The target was phosphoribosyl-AMP cyclohydrolase, with the sequence: MVELNFEKSVDGLLPAVVQDYVSGEVLMLAYINKLSWEKTLETGQAHYWSRSRNSLWLKGESSGNVQVIHDILVDCDSDTVVFKVDQIGDAACHTGHRSCFFRRVHQGELVVEGKPLFDPAQVYGSK

The starting binder was a nanobody, numbered sequentially along its chain: QVQLQESGGGLVQPGGSLRLSCAASGTTLSRGFNGWYRQAPGKERELVASILAYDSTLYAESVEGRFTISRDNVKNTLYLQMNSLKPEDTAMYYCRDARTGSWGQGTQVTVSS

This is the structural model for those sequences.
Amino acid sequence: MVELNFEKSVDGLLPAVVQDYVSGEVLMLAYINKLSWEKTLETGQAHYWSRSRNSLWLKGESSGNVQVIHDILVDCDSDTVVFKVDQIGDAACHTGHRSCFFRRVHQGELVVEGKPLFDPAQVYGSK
Amino acid sequence: QVQLQESGGGLVQPGGSLRLSCAASGTTLSRGFNGWYRQAPGKERELVASILAYDSTLYAESVEGRFTISRDNVKNTLYLQMNSLKPEDTAMYYCRDARTGSWGQGTQVTVSS
């Protein structure tokens, strides 16, 4: 198994940059620990570590919008990864947008670009 | 509808070889993660081998050097070549489609000693 340098991080978390495998669009940034890394390699579905819940997080578990792994790149220090994924259901962001990076810095303000692909309240509830 | 059909299992003696096949319909195997899994009686299902884009492969420590995963994009079929089989390789073997999470029905491999 490929091992990452989780010891370099104080919390045992390493960043994962998530890209669409076709377009190269950056969809999100999330964090992985050893457990979520191993689950991702085992299943071919992206798993992250939720800092707010202190638990394993299968991306898309509630919505069915999982991220299927196509390729994995590891940086020169083995402390950051890129997941090249097929984002099932098109939306990577819990807000319903395709990418979590849907706001542009423009003239000192954040301008929302695009519209949510679904209503987050209907998929995730009032949380 | 995704369908996965495993075949090629059977009864073999220790040291023998088998080649498993997983024919897929309703999905395309060639673009991302595909994996072979096994479940021995009383144990949890475990990953045996996986293949990613550009045919990058990963193996469980217990099978490395003995098993080889491959896929045929034209036939839409995943393979597992199992050499130097041991009694501890006895299990039901499954393939899985990572897009849907769908499993095949499995093919039994029994290595008698």

All structures and effects on binding described here were predicted by computation, and none was measured.

The first round combined G32R in CDR1 with L52F in CDR2, and the predicted effect was negative. In the starting design, both original residues lay at the edge of contact with target I69 and H70. With the replacements, the nanobody could not be placed on the target with confidence. Two larger side chains may have crowded the same stretch of target strand, although their effects could not be separated.

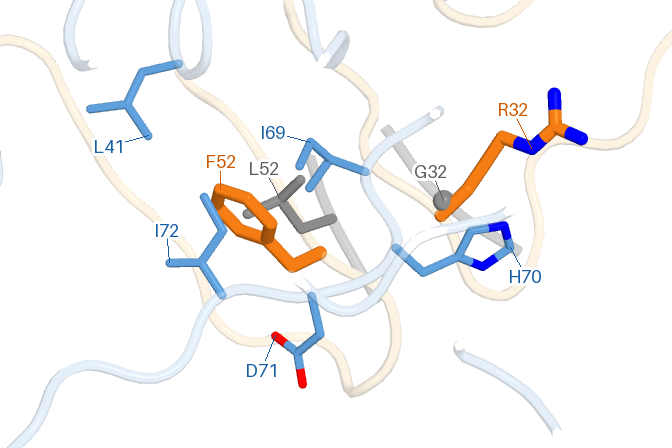
G32R and L52F are shown with target L41, I69, H70, D71 and I72, with old side chains in gray, new ones in orange and target residues in blue. The close-ups each come from a single predicted structure, whose polar contacts are dashed; only those that persist from model to model count as bonds in the text.

Round 2 introduced A53G into CDR2 of the starting design, with an essentially neutral predicted effect. The alanine had rested against target H70 and D71 and formed a main-chain hydrogen bond with H70. Glycine gave up the packing but kept the bond, while binder R31 gained a hydrogen bond to target Y21. The methyl group thus appeared dispensable, but the replacement was not adopted.

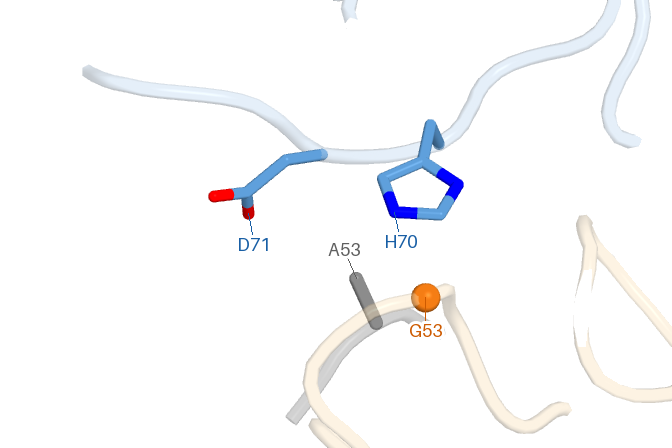
A53G is shown with target H70 and D71.

In round 3, the CDR2 replacement L58F had a negative predicted effect. Leucine had only grazed target L41, whereas phenylalanine packed against it, and binder L52 gained contact with target I72. These added contacts did not explain the decline, but they showed that more packing need not mean better predicted binding.

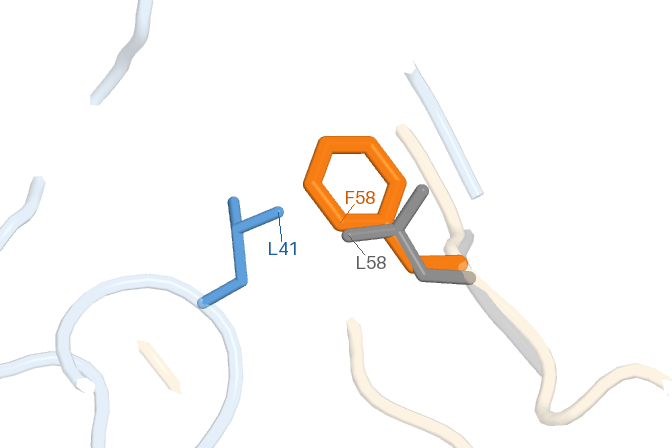
L58F is shown beside target L41.

Y54W, also in CDR2, followed in round 4, and its predicted effect was strongly negative. The tyrosine had lain against target D71, but with tryptophan no reliable binding arrangement emerged. The larger indole ring may have been difficult to accommodate beside this acidic strand residue.

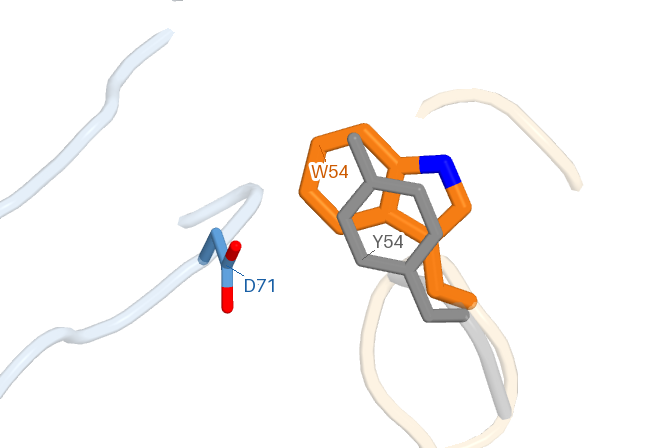
Y54W is shown with target D71, with the variant laid onto the earlier design's pose.

Round 5 paired G32N in CDR1 with G101L in CDR3, to negative predicted effect. The asparagine formed a hydrogen bond to target H70, while the leucine, like the glycine before it, only skimmed target Q45. Elsewhere, binder F33 lost its main-chain hydrogen bond with target I69, and binder A53 lost its packing against target D71. The new polar contact may have come at the expense of the neighbouring loops' fit.

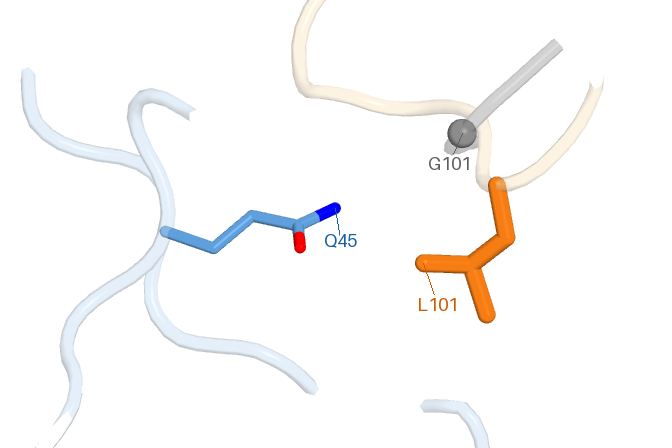
G101L is shown beside target Q45.

For F33W in CDR1 and A53G in CDR2, tested together in round 6, the predicted effect was negative. Binder F33 had covered target T43 and G44 and bonded to the backbone of I69, and binder A53 had engaged target H70 and D71. The variant's placement was uncertain. Because A53G alone had been neutral, the likelier cause was the bulky tryptophan, by itself or in this combination.

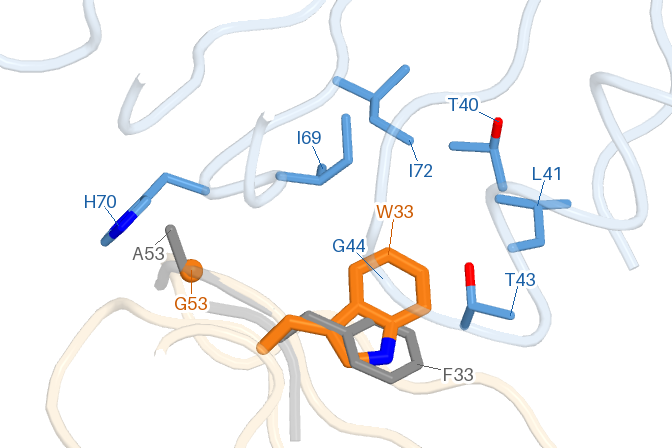
F33W and A53G are shown with target T40, L41, T43, G44, I69, H70 and I72.

Round 7 tested L52D in CDR2 and produced a large negative predicted effect. Although the leucine had made only marginal contact with target I69 and H70, no dependable complex was obtained with aspartate. A charge may have been costly next to the nonpolar target I69, where it would have to shed water.

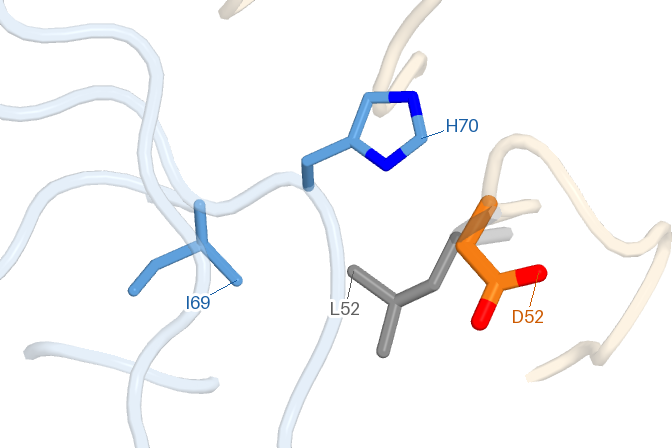
L52D is shown with target I69 and H70.

The predicted effect of G101H, made in CDR3 in round 8, was strongly negative. Glycine had scarcely reached target Q45, and the histidine variant could not be positioned reliably. Together with the leucine variant of round 5, this suggested that the position needed glycine's small size or backbone freedom. The starting sequence remained the best design so far.

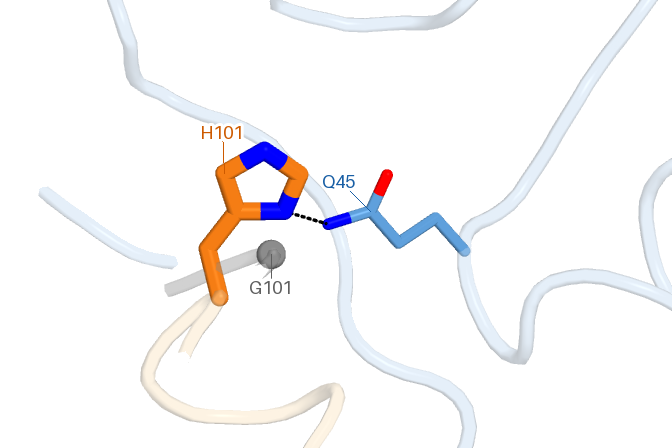
G101H is shown beside target Q45.

Round 9 combined A53G and Y54G in CDR2, and the predicted effect was positive. Both positions lost their side-chain packing, but G53 kept its main-chain hydrogen bond with target H70, and G54 now also bonded to that backbone. Binder L52 settled against target H70 and D71. In exchange, binder F33 lost its bond with target I69, and binder R99 lost contact with target V68.

Adjacent glycines can adopt conformations that other residues disfavor, which plausibly let the loop follow the target strand more closely. Since A53G alone had been neutral, the gain appeared to require Y54G, possibly in cooperation with its neighbour. The double replacement became the best design so far.

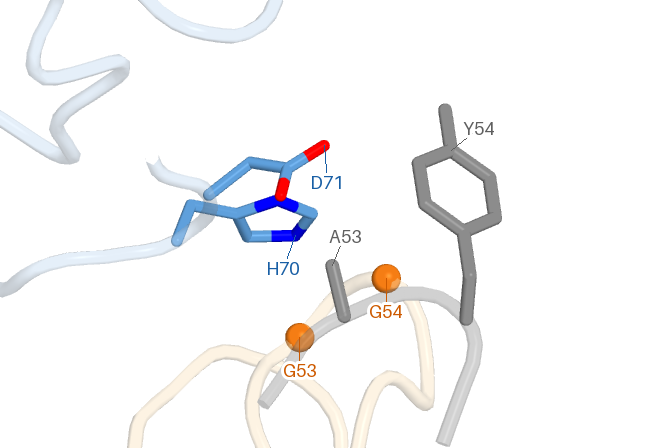
A53G and Y54G are shown with target H70 and D71.

On this background, round 10 added F33W in CDR1 and D55G in CDR2, with no appreciable predicted effect. Tryptophan retained the packing against target T43 and G44 and extended it to E42, while binder L52 gained contact with target I69. Position 55 had no persistent partner as either aspartate or glycine. Tryptophan was therefore tolerated here, unlike in round 6, but the pair offered no advantage and was not kept.

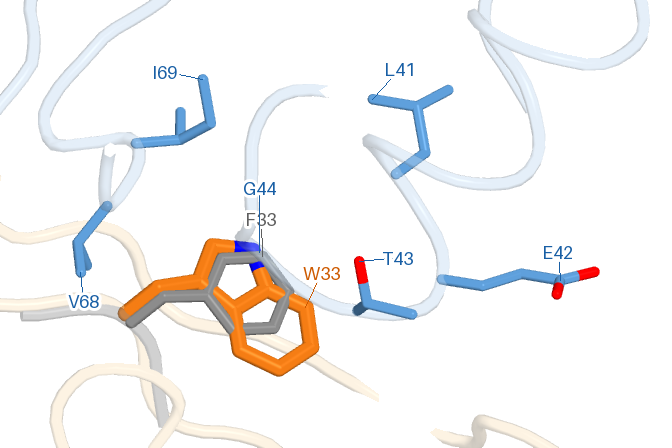
F33W is shown with target L41, E42, T43, G44, V68 and I69.

In round 11, G32Y in CDR1 and R99A in CDR3 together had a strongly negative predicted effect. Binder G32 had only brushed target V68, whereas binder R99 had formed a salt bridge with target D86 and leaned against I88. No credible arrangement was found for the variant. Alanine offers neither arginine's charge nor its reach, which was a plausible cause, although the added bulk at position 32 could also have contributed.

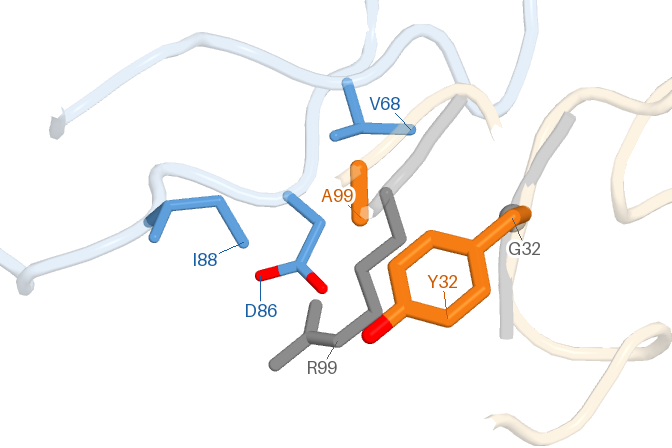
G32Y and R99A are shown with target V68, D86 and I88.

Round 12 made the CDR3 replacement A98R, whose predicted effect was negative and large. The alanine had fitted against target G44, with a backbone hydrogen bond to target Q45. With arginine, the binding geometry was unresolved. Such a close approach to the target's main chain probably left little room for a long, charged side chain.

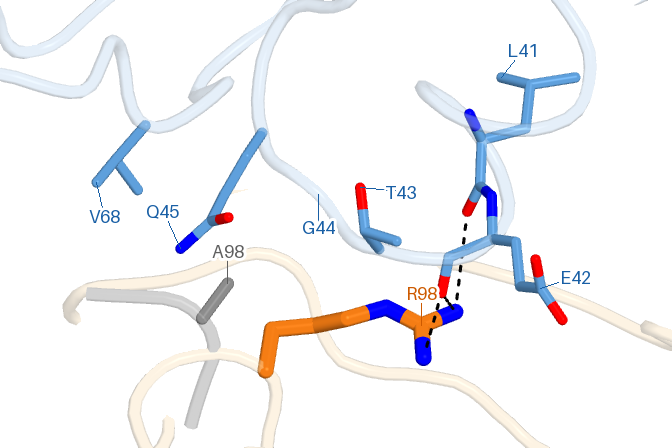
A98R is shown with target L41, E42, T43, G44, Q45 and V68.

L58I in CDR2 gave a positive predicted effect in round 13. Isoleucine, like leucine, made only glancing contact with target L41, so the contacts did not account for the gain. Its branching near the backbone may have suited the local conformation without adding volume. The replacement was carried forward with the two glycines.

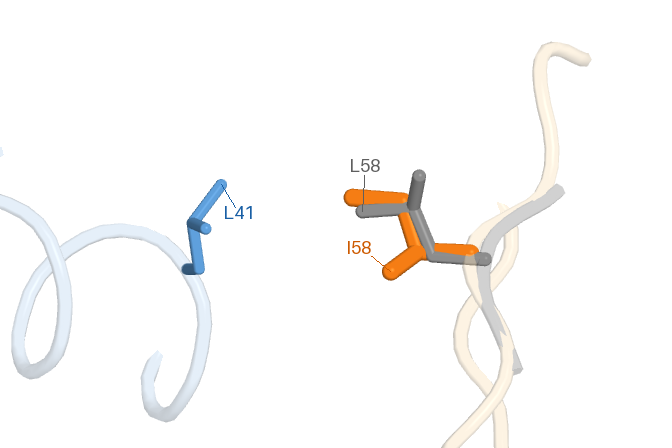
L58I is shown beside target L41.

When round 14 combined F33W in CDR1 with R99Y in CDR3, the predicted effect was strongly negative. Binder F33 had been seated against target T43 and G44, and binder R99 against target D86 and I88, but the variant yielded no trustworthy complex. A neutral tyrosine could not preserve the salt bridge to D86. Tryptophan's mixed history at position 33 meant that it might have shared responsibility.

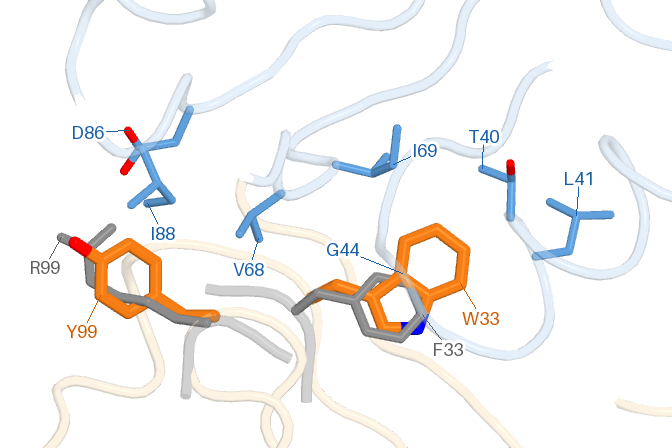
F33W and R99Y are shown with target T40, L41, G44, V68, I69, D86 and I88.

Round 15 examined G53V in CDR2, which had a markedly negative predicted effect. The glycine had hydrogen-bonded to target H70 through its backbone, and with valine the nanobody had no well-defined placement. Alanine and glycine had been comparable here earlier, so the position seemed to accept small residues, whereas a branched side chain probably obstructed the approach to the strand.

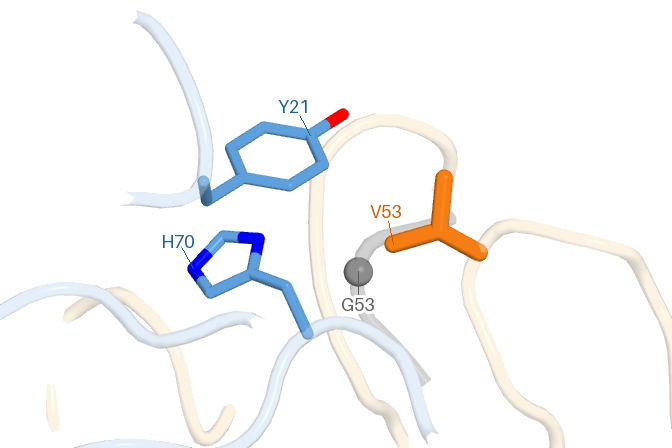
G53V is shown with target Y21 and H70.

N34S in CDR1 and R99Y in CDR3 were tested in round 16, and their joint predicted effect was strongly negative. Position 34 had no lasting contact before or after. The tyrosine packed against target V68, D86 and I88 and hydrogen-bonded to D86, while binder R31 took up a salt bridge with that aspartate. These contacts may have been poor substitutes for a charge pair made from position 99. However, R99 was never replaced alone, and N34S could have disturbed the nanobody internally.

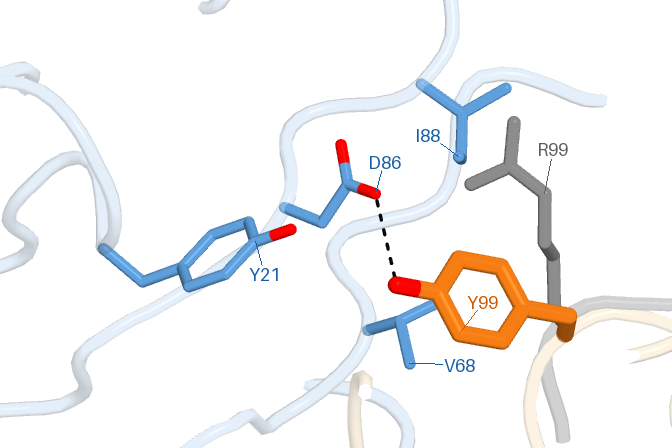
R99Y is shown with target Y21, V68, D86 and I88.

In round 17, G54K in CDR2 produced a negative predicted effect. The main-chain hydrogen bond from position 54 to target H70 disappeared, and lysine found no stable partner despite the nearby acidic target D71. Binder G53 also lost part of its hydrogen bonding to H70, although binder R99 regained contact with target V68. Backbone geometry appeared to matter more here than a potentially complementary charge.

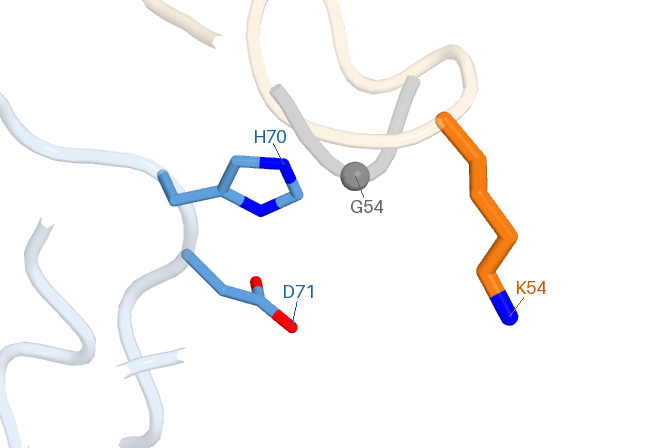
G54K is shown with target H70 and D71.

Round 18 introduced F33Y in CDR1, and the predicted effect was positive. The ring stayed against target T43 and G44, and the tyrosine added a hydrogen bond to the backbone of target L41. Binder I58 also gained packing against target M1. The hydroxyl probably reached a carbonyl left available near the end of the target helix, adding a polar contact while preserving the ring's fit. This variant became the best design so far.

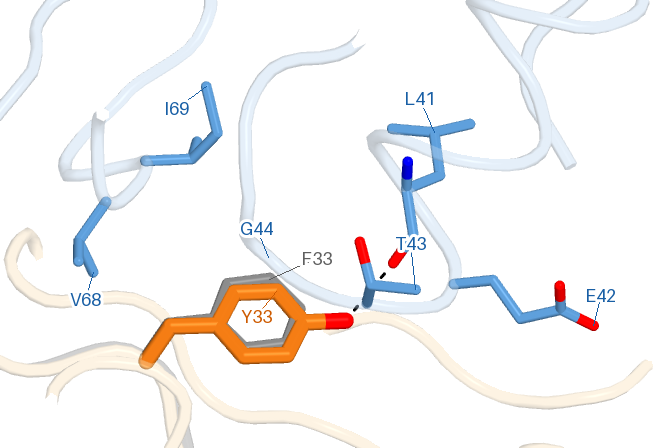
F33Y is shown with target L41, E42, T43, G44, V68 and I69.

For I58Y, made in CDR2 in round 19, the predicted effect was strongly negative. Isoleucine had by now been nestled against target M1 and L41, whereas tyrosine held no consistent contact. Since phenylalanine had also been unfavorable, even while touching L41, this nonpolar patch seemed better matched by a compact aliphatic side chain than by an aromatic ring.

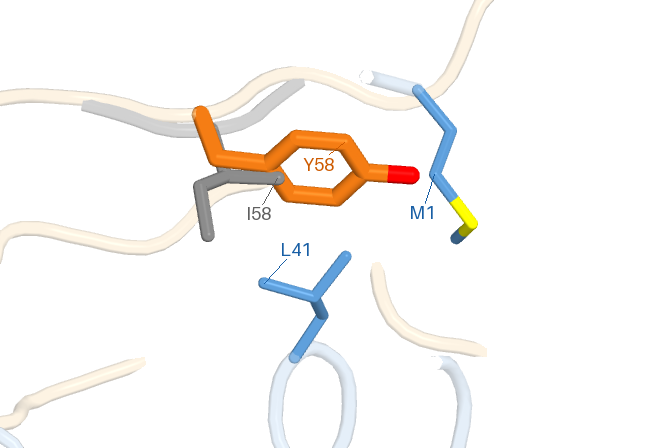
I58Y is shown with target M1 and L41.

The best design overall was that of round 18, which carried F33Y, A53G, Y54G and L58I. Its predicted binding was far better than that of the starting nanobody, and its interface was modelled with confidence.

Its sequence was: QVQLQESGGGLVQPGGSLRLSCAASGTTLSRGYNGWYRQAPGKERELVASILGGDSTIYAESVEGRFTISRDNVKNTLYLQMNSLKPEDTAMYYCRDARTGSWGQGTQVTVSS

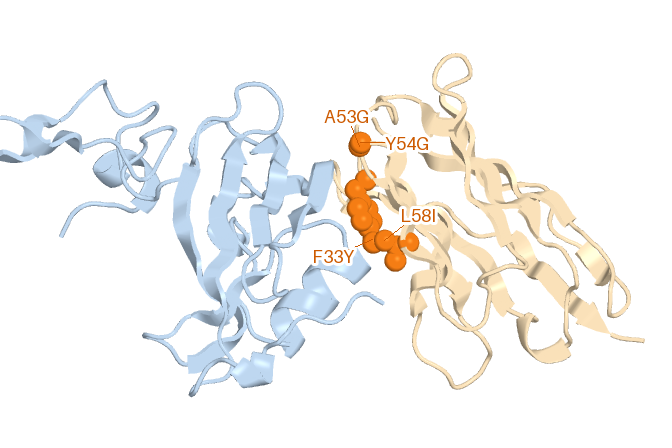
The whole final complex is shown with the target in pale blue, the binder in pale orange and the side chains that differ from the start as orange spheres.

Taken together, the predictions favored a binder that engaged much of this target through its backbone. Along the target strand, they favored glycines at binder positions 53 and 54, hydrogen-bonded to target H70, with leucine at position 52 against target I69 and H70. At the target helix, they favored tyrosine at binder position 33, covering target T43 and G44 and bonding to the backbone of L41, and isoleucine at position 58 against target M1 and L41. Binder framework residues Y37 and L47 engaged target E42, and binder R96 bonded to the backbone of target T43, although alternatives at these positions were not tested.

In CDR3, the predictions supported keeping a small residue at position 98 beside target G44 and Q45, glycine at position 101 and, on evidence from paired replacements only, arginine at position 99 opposite target D86 and I88. They disfavored aspartate at binder position 52, valine at 53, tryptophan or lysine at 54, aromatic rings at 58 and bulky residues at 98 or 101, as well as every combination that enlarged binder G32. Close main-chain approach and a well-placed hydroxyl served predicted binding better than added bulk.